The starting design is a 94-residue minibinder, modelled with its fifth strand running alongside a strand of the target, a PEP-CTERM protein-sorting domain-containing protein from Planctomycetales. All structures and binding changes here come from computation, not measurement.

Target sequence: MRIATTFLVMLCLVTTAAAESVTIKNASFEAPAQDPGGWTNDLPDWDGPPAAGDAFIEYIDGFVSESVNHIGIQNGQEVSQNLGVSLQANSVYTLTVGVGNRNDSFTPTDGSQASTFGLYAGGDAGDGGTLLAESTVDAGPLGASTFADFSLVYETTDALEAGDLFVSLRTTGGGRAHYDNIRLEVVPEPTSLTLIGIAGLGLMSLRRRRTK

Starting binder: MEILKEYPSFEFEMEDPSDPNIIIKFYVEAYIVELNGKKYRYFNALYKNLRKHEEDGTLTPKSPGNDIIFLDAKDLSDEEIKKKGIELIKKRYS

Modelled complex:
């Protein structure tokens, strides 16, 4: 099965139904505002680690994916948000995060810097949530002070995990992981693919599959 | 991130090293990508953890996910990229 089938199913759904953004509060960590070189353990709209000092909203000049601030999370720790919505049935979710490589005395490069981000239902990873999907990326190969976007995809059926949807940002290896610009989109899957595919979905199905 | 080259996808499976009742099935996409002016080999290893039931040997799905691995670009053949991808993914679990 080619990537195009899974990704094209998601892209085909986008061409027949509008993708919706799921609201994530403080998604680029711009609150609280920091002066250049500043940082704080105050995490508005995010649930942080139990111990103070294990997650930081920080302004490091030139080290950002969106605007000026990002979040740094110590190894073994989680920062999460209850999105306050339930899963939609028969839909495709795409979670996209910026992951950064700081590469200084606080985040040395000689080890793995494993960033694990995911979707959970009914809680986060540390608090009994049901894992829906997760992605792990090592930021080590990125250049110093560099962010890049990474995504995961989660498909739902009519059999849904119960509870609110959570976004989870974790550091699962190495020193400190860095995240910014957290985005979640959802696209409903067509329920009448046979009828729509003959008349309406022909537009959708020929563009991406053919150009690949 | 911009895809510069796409290799044929491939599949493989392995036992979870920490739990022999879990089979991890991988579907792997491999590319050359450009990211911030640099080129990388990029693997997106989608997986499902499958619980093996000893009564009848059936497999039931458990937590899906993906592992993203990237390293300095090196143009490899389709066979070499598959071999390298499997090696790197298995290393992540060892």
């Amino acid at each position: 099965m080619r990537i195009a089938t899974t990704f094209l199913v998601m892209l085909c759904l986008v061409t027949t139904a509008a993708a919706e953004s799921v609201t994530i509060k403080n998604a680029s960590f711009e609150a609280p505002a920091q002066d250049p070189g500043g940082w704080t353990n105050d995490l508005p709209d995010w649930d942080g680690p139990p111990a103070a000092g294990d997650a930081f909203i920080e302004y490091i000049d030139g080290f950002v994916s969106e605007s000026v601030n990002h979040i740094g999370i110590q190894n073994g720790q989680e920062v999460s948000q209850n999105l306050g919505v339930s899963l939609q049935a028969n839909s495709v979710y795409t979670l996209t995060v910026g992951v950064g490589n700081r590469n200084d005395s606080f985040t040395p490069t000689d080890g793995s810097q494993a960033s694990t981000f995911g979707l959970y239902a009914g809680g986060d990873a540390g608090d009994g949530g049901t894992l829906l999907a997760e992605s792990t990326v090592d930021a080590g190969p990125l250049g110093a002070s560099t962010f890049a976007d990474f995504s995961l995809v989660y498909e739902t059926t009519d059999a849904l995990e119960a509870g609110d949807l959570f976004v989870s940002l974790r550091t699962t290896g190495g020193g400190r992981a860095h995240y910014d610009n957290i985005r979640l989109e959802v696209v409903p899957e067509p329920t009448s693919l046979t009828l729509i595919g003959i008349a309406g979905l022909g537009l959708m199905s020929l563009r991406r599959r053919r150009t690949k | 991130m911009e895809i510069l080259k796409e290799y044929p996808s491939f599949e493989f499976e392995m036992e979870d090293p920490s739990d022999p009742n879990i089979i991890i099935k991988f579907y792997v996409e491999a590319y050359i990508v450009e990211l911030n002016g640099k080129k990388y080999r990029y693997f997106n290893a989608l997986y499902k953890n499958l619980r093996k039931h000893e009564e009848d040997g059936t497999l039931t799905p458990k937590s899906p996910g993906n592992d993203i691995i990237f390293l300095d670009a090196k143009d490899l053949s389709d066979e070499e990229i598959k071999k390298k991808g499997i090696e790197l993914i298995k290393k992540r679990y060892s």

Binder N66 and I68 pair their backbones with target E134 and T136, while binder M1, Y42, I68 and F70 gather around target F150. Below, residues numbered above 100 are the target's, and the rest are the binder's unless marked. Each round edits the template, the best design so far.

## Round 1: Positions 31, 35 and 92

What do Y31A, L35Y and R92Y do together? Y31 has no steady target contact, L35 rests on A148, and R92 hydrogen-bonds to the T136 backbone.

The predicted effect is strongly negative, and no reliable pose emerges. Bulk at 35 or the loss of R92's bond may contribute, but the edits cannot be separated.

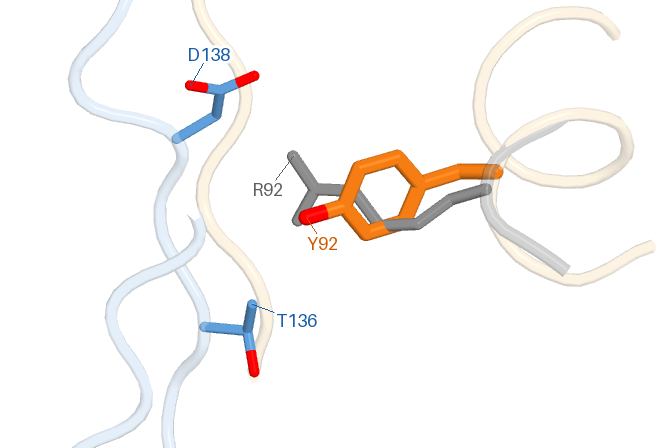
R92Y near target T136 and D138, overlaid on the template's pose, with the old side chain gray, the new one orange and target residues blue. Here and below, any dashes link polar atoms that lie close in one sampled model; only those that persist from model to model count as bonds in the text.

## Round 2: Positions 6, 47 and 68

How does the binder take E6D, Y47R and I68K? E6 makes no lasting contact, Y47 grazes E134, and I68 pairs with T136 while leaning on V137 and F150.

The variant is predicted to bind far worse, and its placement is uncertain. A charge against nonpolar V137 and F150 is one plausible cause.

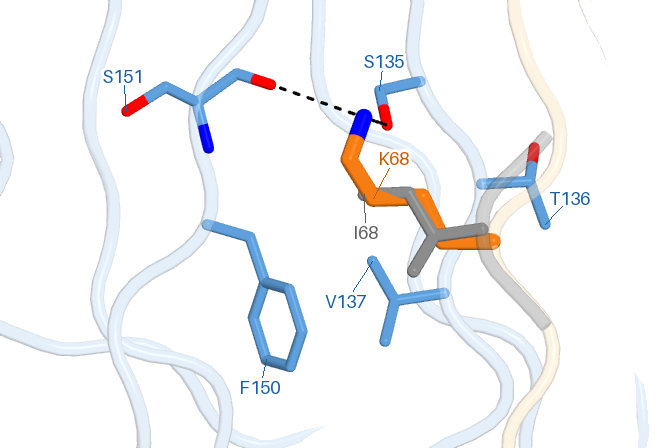
I68K beside target S135, T136, V137 and F150.

## Round 3: Positions 11, 31 and 40

What follows from E11P, Y31E and Y40G? Of the old residues, only Y40 brushes the target, along the P141–G143 loop.

This combination scores far below the template, without a dependable pose. Proline and glycine both tend to destabilize strands, so the binder's own sheet may suffer.

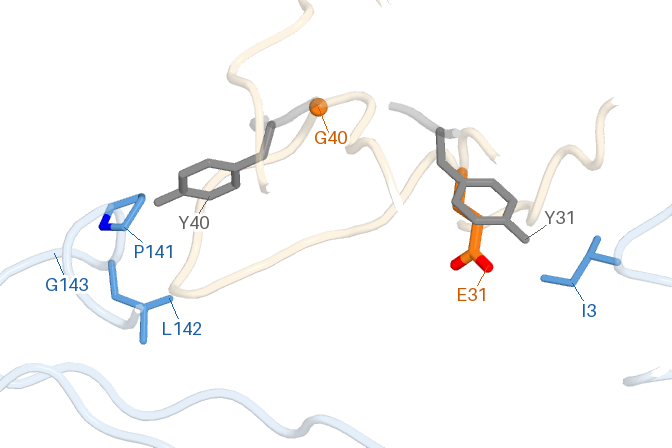
Y31E and Y40G overlaid on the template's pose, with target I3, P141, L142 and G143.

## Round 4: Position 64

What does P64I change? P64, in the pairing strand, only skims L132, A133 and E134.

The edit is predicted to strengthen binding, and the variant becomes the template. The pose shifts, and I64 settles against A133 and Y154. Isoleucine probably helps by covering this nonpolar patch and by suiting a strand better than proline.

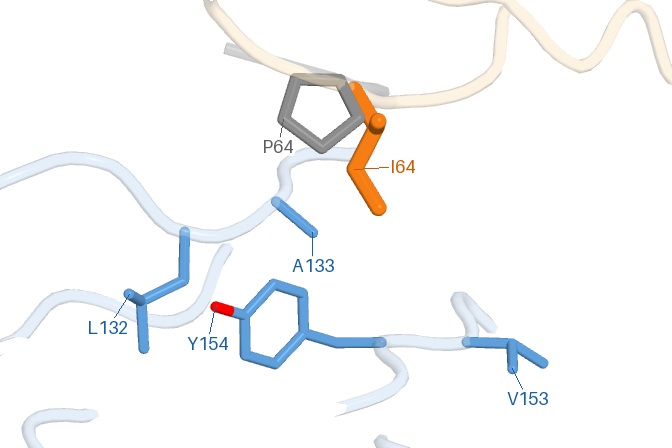
P64I beside target L132, A133, V153 and Y154.

## Round 5: Position 2

Does E2H matter? E2 lightly touches R208.

Predicted binding is about the same, so the template stays. The pose moves and H2 finds no steady partner, suggesting that the glutamate's contact adds little.

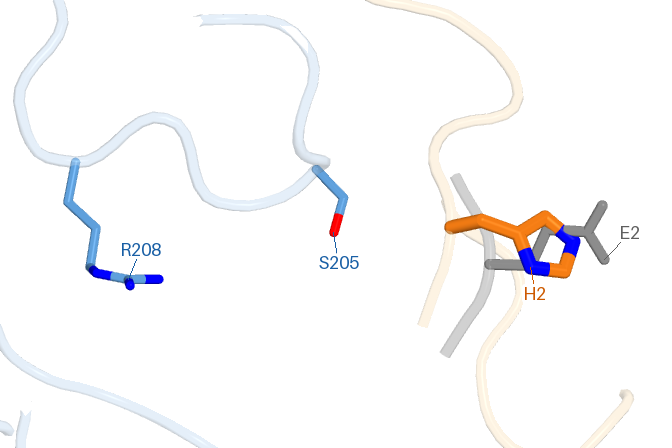
E2H near target S205 and R208.

## Round 6: Positions 40 and 66

What about Y40A with N66H? Y40 now lies against L142 and hydrogen-bonds to the G143 backbone. N66 pairs with E134 and T136, and also bonds to S135.

The pair is predicted to weaken binding sharply, leaving no trustworthy pose. Losing the ring at the loop or crowding S135 with histidine could each be responsible.

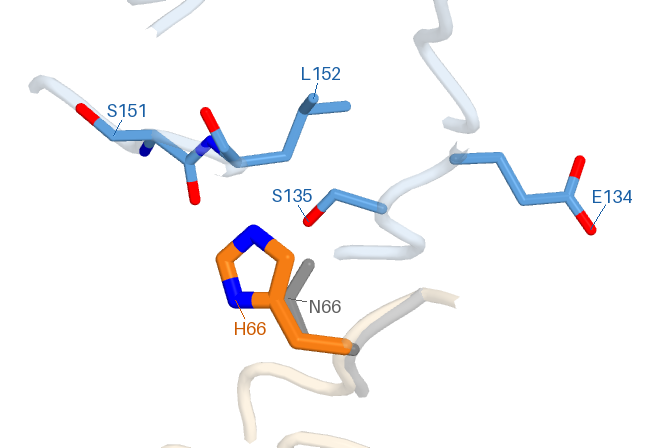
N66H overlaid on the template's pose, near target E134, S135 and S151.

## Round 7: Positions 64, 68 and 83

How do I64P, I68G and K83E fare? I64 covers A133 and Y154, I68 pairs with T136 and covers V137 and F150, and K83 has no regular partner.

The variant scores far below the template and cannot be placed reliably. It undoes round 4 and puts glycine in the same strand, likely loosening the pairing.

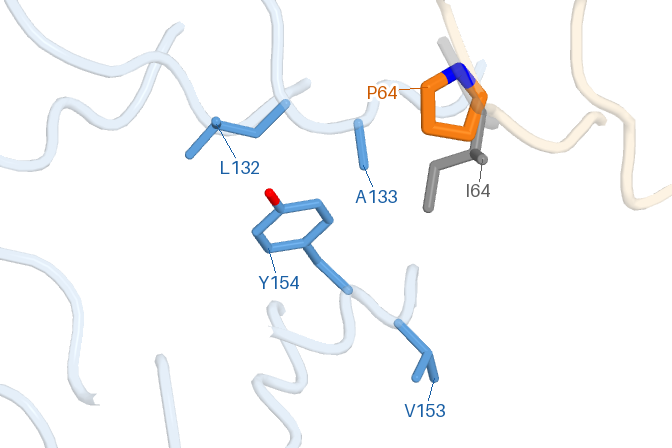
I64P overlaid on the template's pose, near target A133 and Y154.

## Round 8: Position 70

What does an added hydroxyl do in F70Y? F70 nestles among P141, L142 and F150.

It is predicted to diminish binding greatly, and the pose becomes uncertain. This nonpolar site probably lacks room or a bonding partner for the hydroxyl.

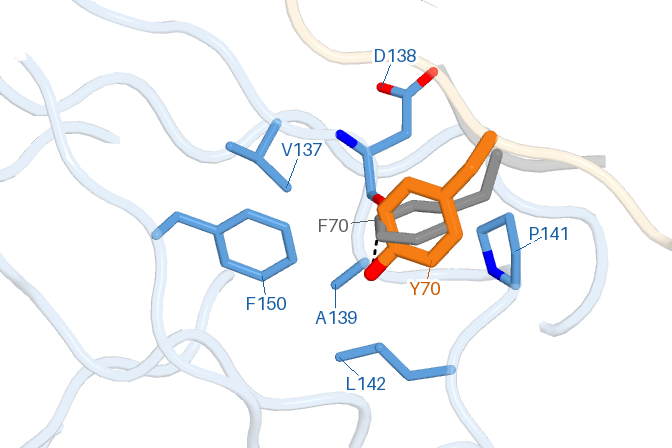
F70Y among target V137, P141, L142 and F150.

## Round 9: Positions 40, 64 and 68

Where do Y40F, I64Q and I68G lead? Y40 holds L142 and G143, I64 meets A133 and Y154, and I68 meets T136, V137 and F150.

The predicted effect is negative. In a shifted pose, F40 rests on P141, and Q64 keeps isoleucine's partners while bonding to the E134 and V153 backbones. G68 retains only its pairing with T136. Uncovering V137 and F150 and losing the G143 bond may outweigh the gains.

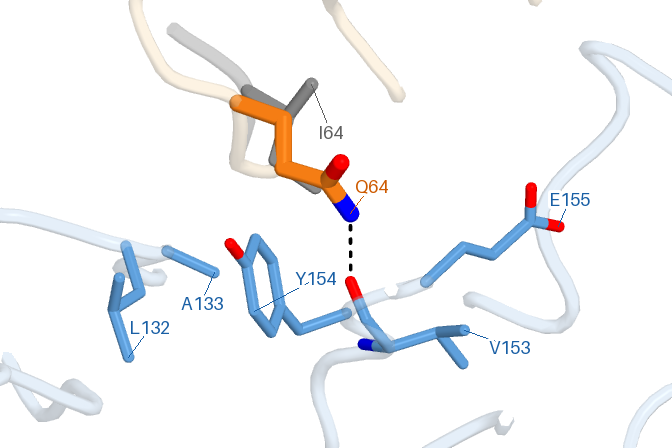
I64Q beside target A133, V153 and Y154.

## Round 10: Positions 2, 64 and 68

What comes of E2K, I64T and I68N? E2 grazes R208, I64 sits against A133 and Y154, and I68 pairs with T136 beside V137 and F150.

This variant is predicted to bind better, and all three edits enter the template. The pose shifts, K2 has no steady contact, and T64 trades side-chain packing for backbone bonds to L132 and E134. N68 keeps isoleucine's contacts and adds hydrogen bonds to S135 and the T136 backbone. Better strand pairing is a plausible reason, though no edit can be credited alone.

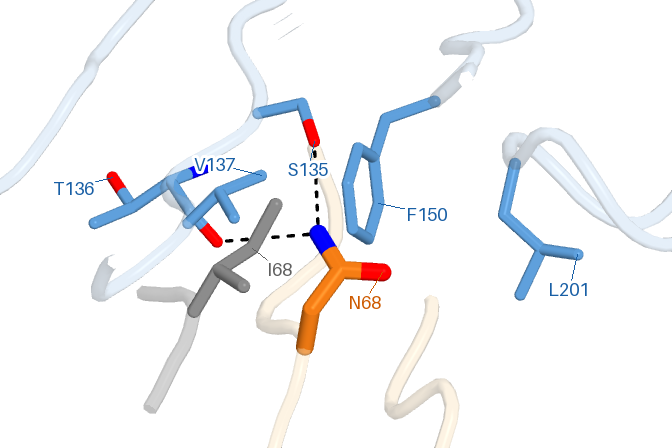
I68N beside target S135, T136, V137 and F150.

## Round 11: Position 68

How does N68M compare? N68 bonds to S135 and T136 while touching V137 and F150.

Methionine scores far below asparagine. In a shifted pose, it keeps the backbone pairing and nonpolar contacts and reaches F117, but loses the amide's hydrogen bonds. Extra nonpolar contact apparently cannot replace them.

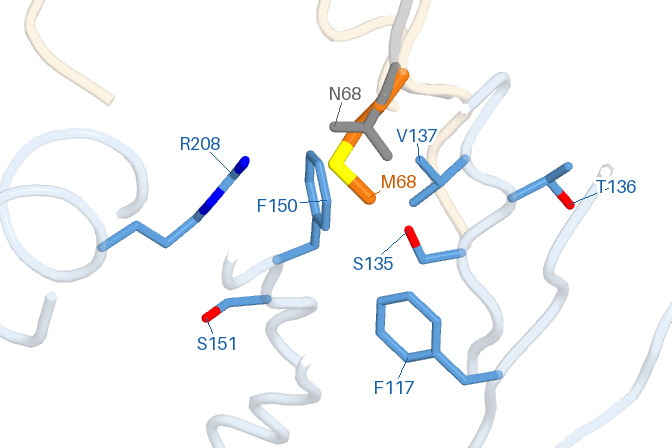
N68M among target F117, S135, V137 and F150.

## Round 12: Positions 29 and 64

What happens with E29R and T64I? E29 has no steady partner, and T64 pairs with L132 and E134.

The predicted effect is positive, and both edits join the template. As the pose adjusts, I64 regains A133 and Y154 while still pairing with E134, and M1 meets F150. R29 sits near R208, a like charge that should repel it. Restored packing at 64 would fit round 4, but the edits' shares are unknown.

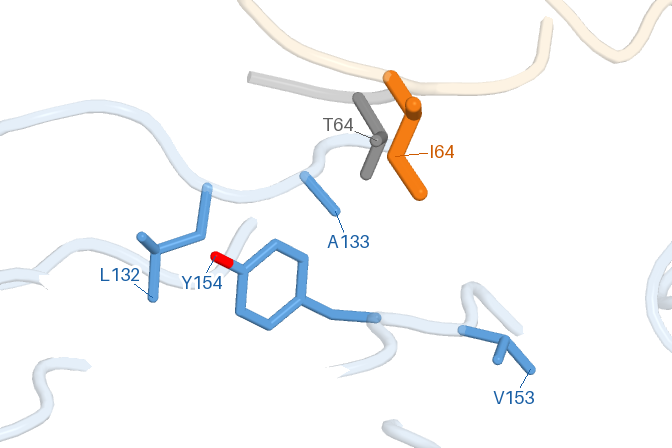
T64I beside target L132, A133 and Y154.

## Round 13: Position 68 revisited

What does N68M do in this template? N68 now also pairs with the D138 backbone.

It is again predicted to weaken binding greatly. The pose shifts, and M68 reaches F117 but gives up the bonds to S135 and D138, while N66 loses one to the S151 backbone. The amide seems to help keep the strands aligned.

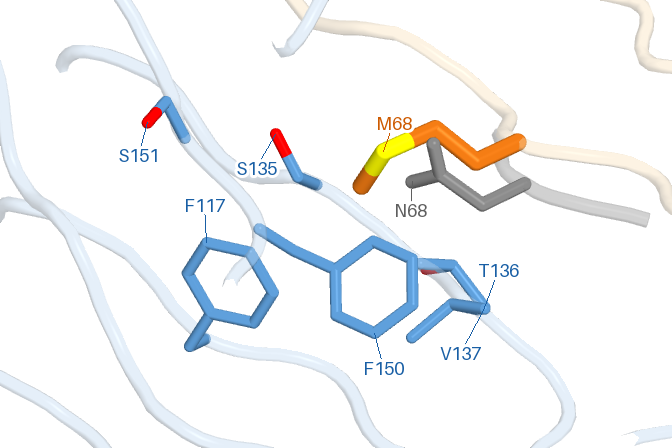
N68M near target F117, S135, T136 and F150.

## Round 14: Position 35

What is the effect of L35A? L35 lies across T146 and A148.

The variant is predicted to bind much worse. A35 merely brushes P141, Y40 slides from L142 and G143 to P141, and N68 loses D138. Leucine's bulk probably steadies this end of the interface.

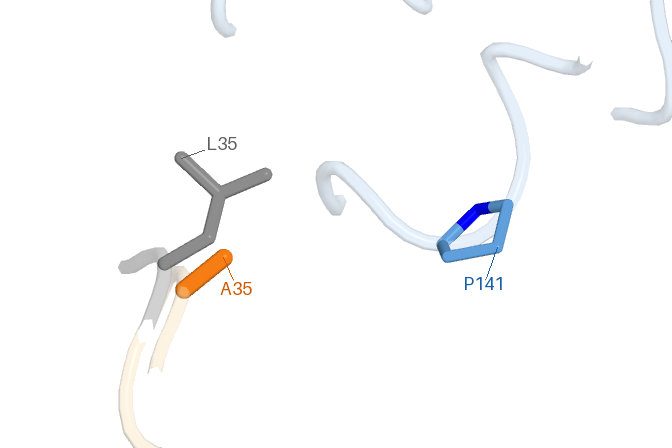
L35A near target P141, with the old binder overlaid on the new pose.

## Round 15: Position 29

How does R29Y fare? R29 lies close to the positively charged R208.

The predicted effect is strongly negative. Y29 only grazes A199, and the shifted binder loses the contacts of M1 with F150, L35 with T146 and Y40 with G143. Removing a repulsion should help, so the local contacts do not explain this result.

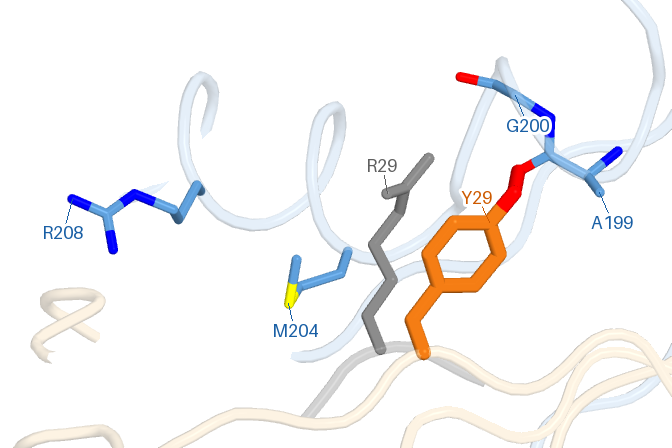
R29Y near target A199, M204 and R208.

## Round 16: Position 38

What does reversing a charge with K38E do? K38 makes only glancing contact with P141.

It is predicted to diminish binding sharply. E38 has no steady partner, and the pose shifts, with Y40 bonding to the P141 backbone. The contacts leave so large a drop unexplained.

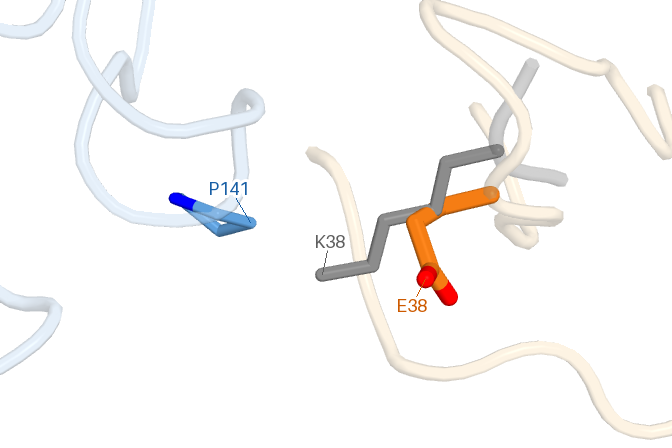
K38E near target P141.

## Round 17: Positions 41, 68 and 73

What results from R41Q, N68M and A73P? R41 and A73 lack steady target contacts, while N68 bonds to S135, T136 and D138.

The variant scores far below the template, with no reliable pose. N68M alone is already costly, so the other edits cannot be judged.

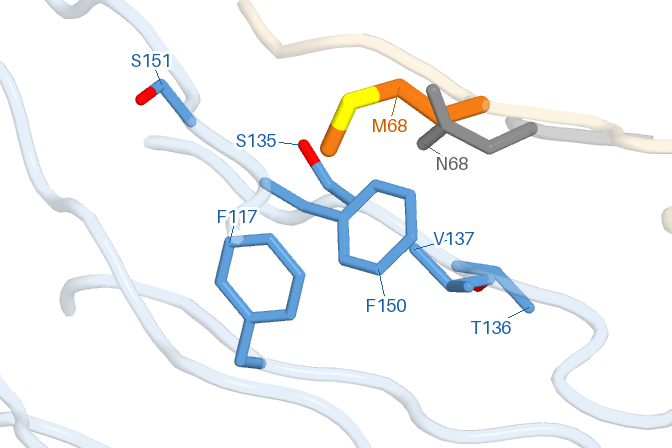
N68M among target F117, S135, V137 and F150.

## What this target wants

The best design comes from round 12. It carries E2K, E29R, P64I and I68N, and is predicted to bind far better than the start, with a confidently modelled interface.

Final binder: MKILKEYPSFEFEMEDPSDPNIIIKFYVRAYIVELNGKKYRYFNALYKNLRKHEEDGTLTPKSIGNDNIFLDAKDLSDEEIKKKGIELIKKRYS

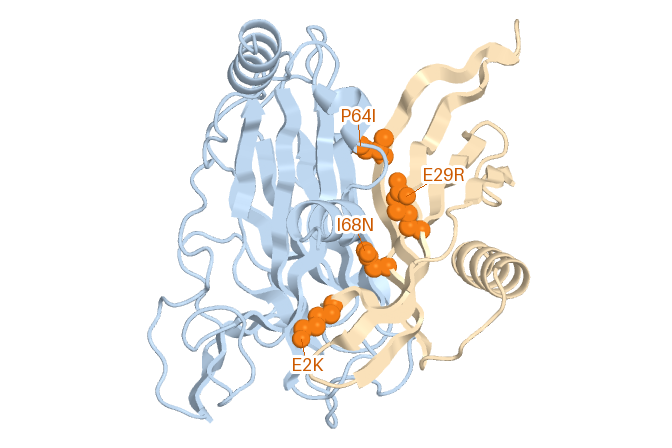
The final complex, with the target pale blue, the binder pale orange and side chains changed from the start as orange spheres.

The predictions favor a binder strand paired along target E134 to D138. Isoleucine at 64 covers A133 and Y154, and asparagines at 66 and 68 add hydrogen bonds around S135, though 66 is never edited alone. Beside the strand, they favor phenylalanine at 70 against L142 and F150, and leucine's bulk at 35 against T146 and A148. Y40 holds the neighboring loop, and E6 forms a salt bridge with R207, but neither is tested singly. R29 and K38 are favored over tyrosine and glutamate respectively, for unclear reasons.

The predictions argue against proline at 64, methionine at 68, a hydroxyl on the ring at 70 and alanine at 35. Glycine and lysine at 68 also look unpromising, though they appear only alongside other edits.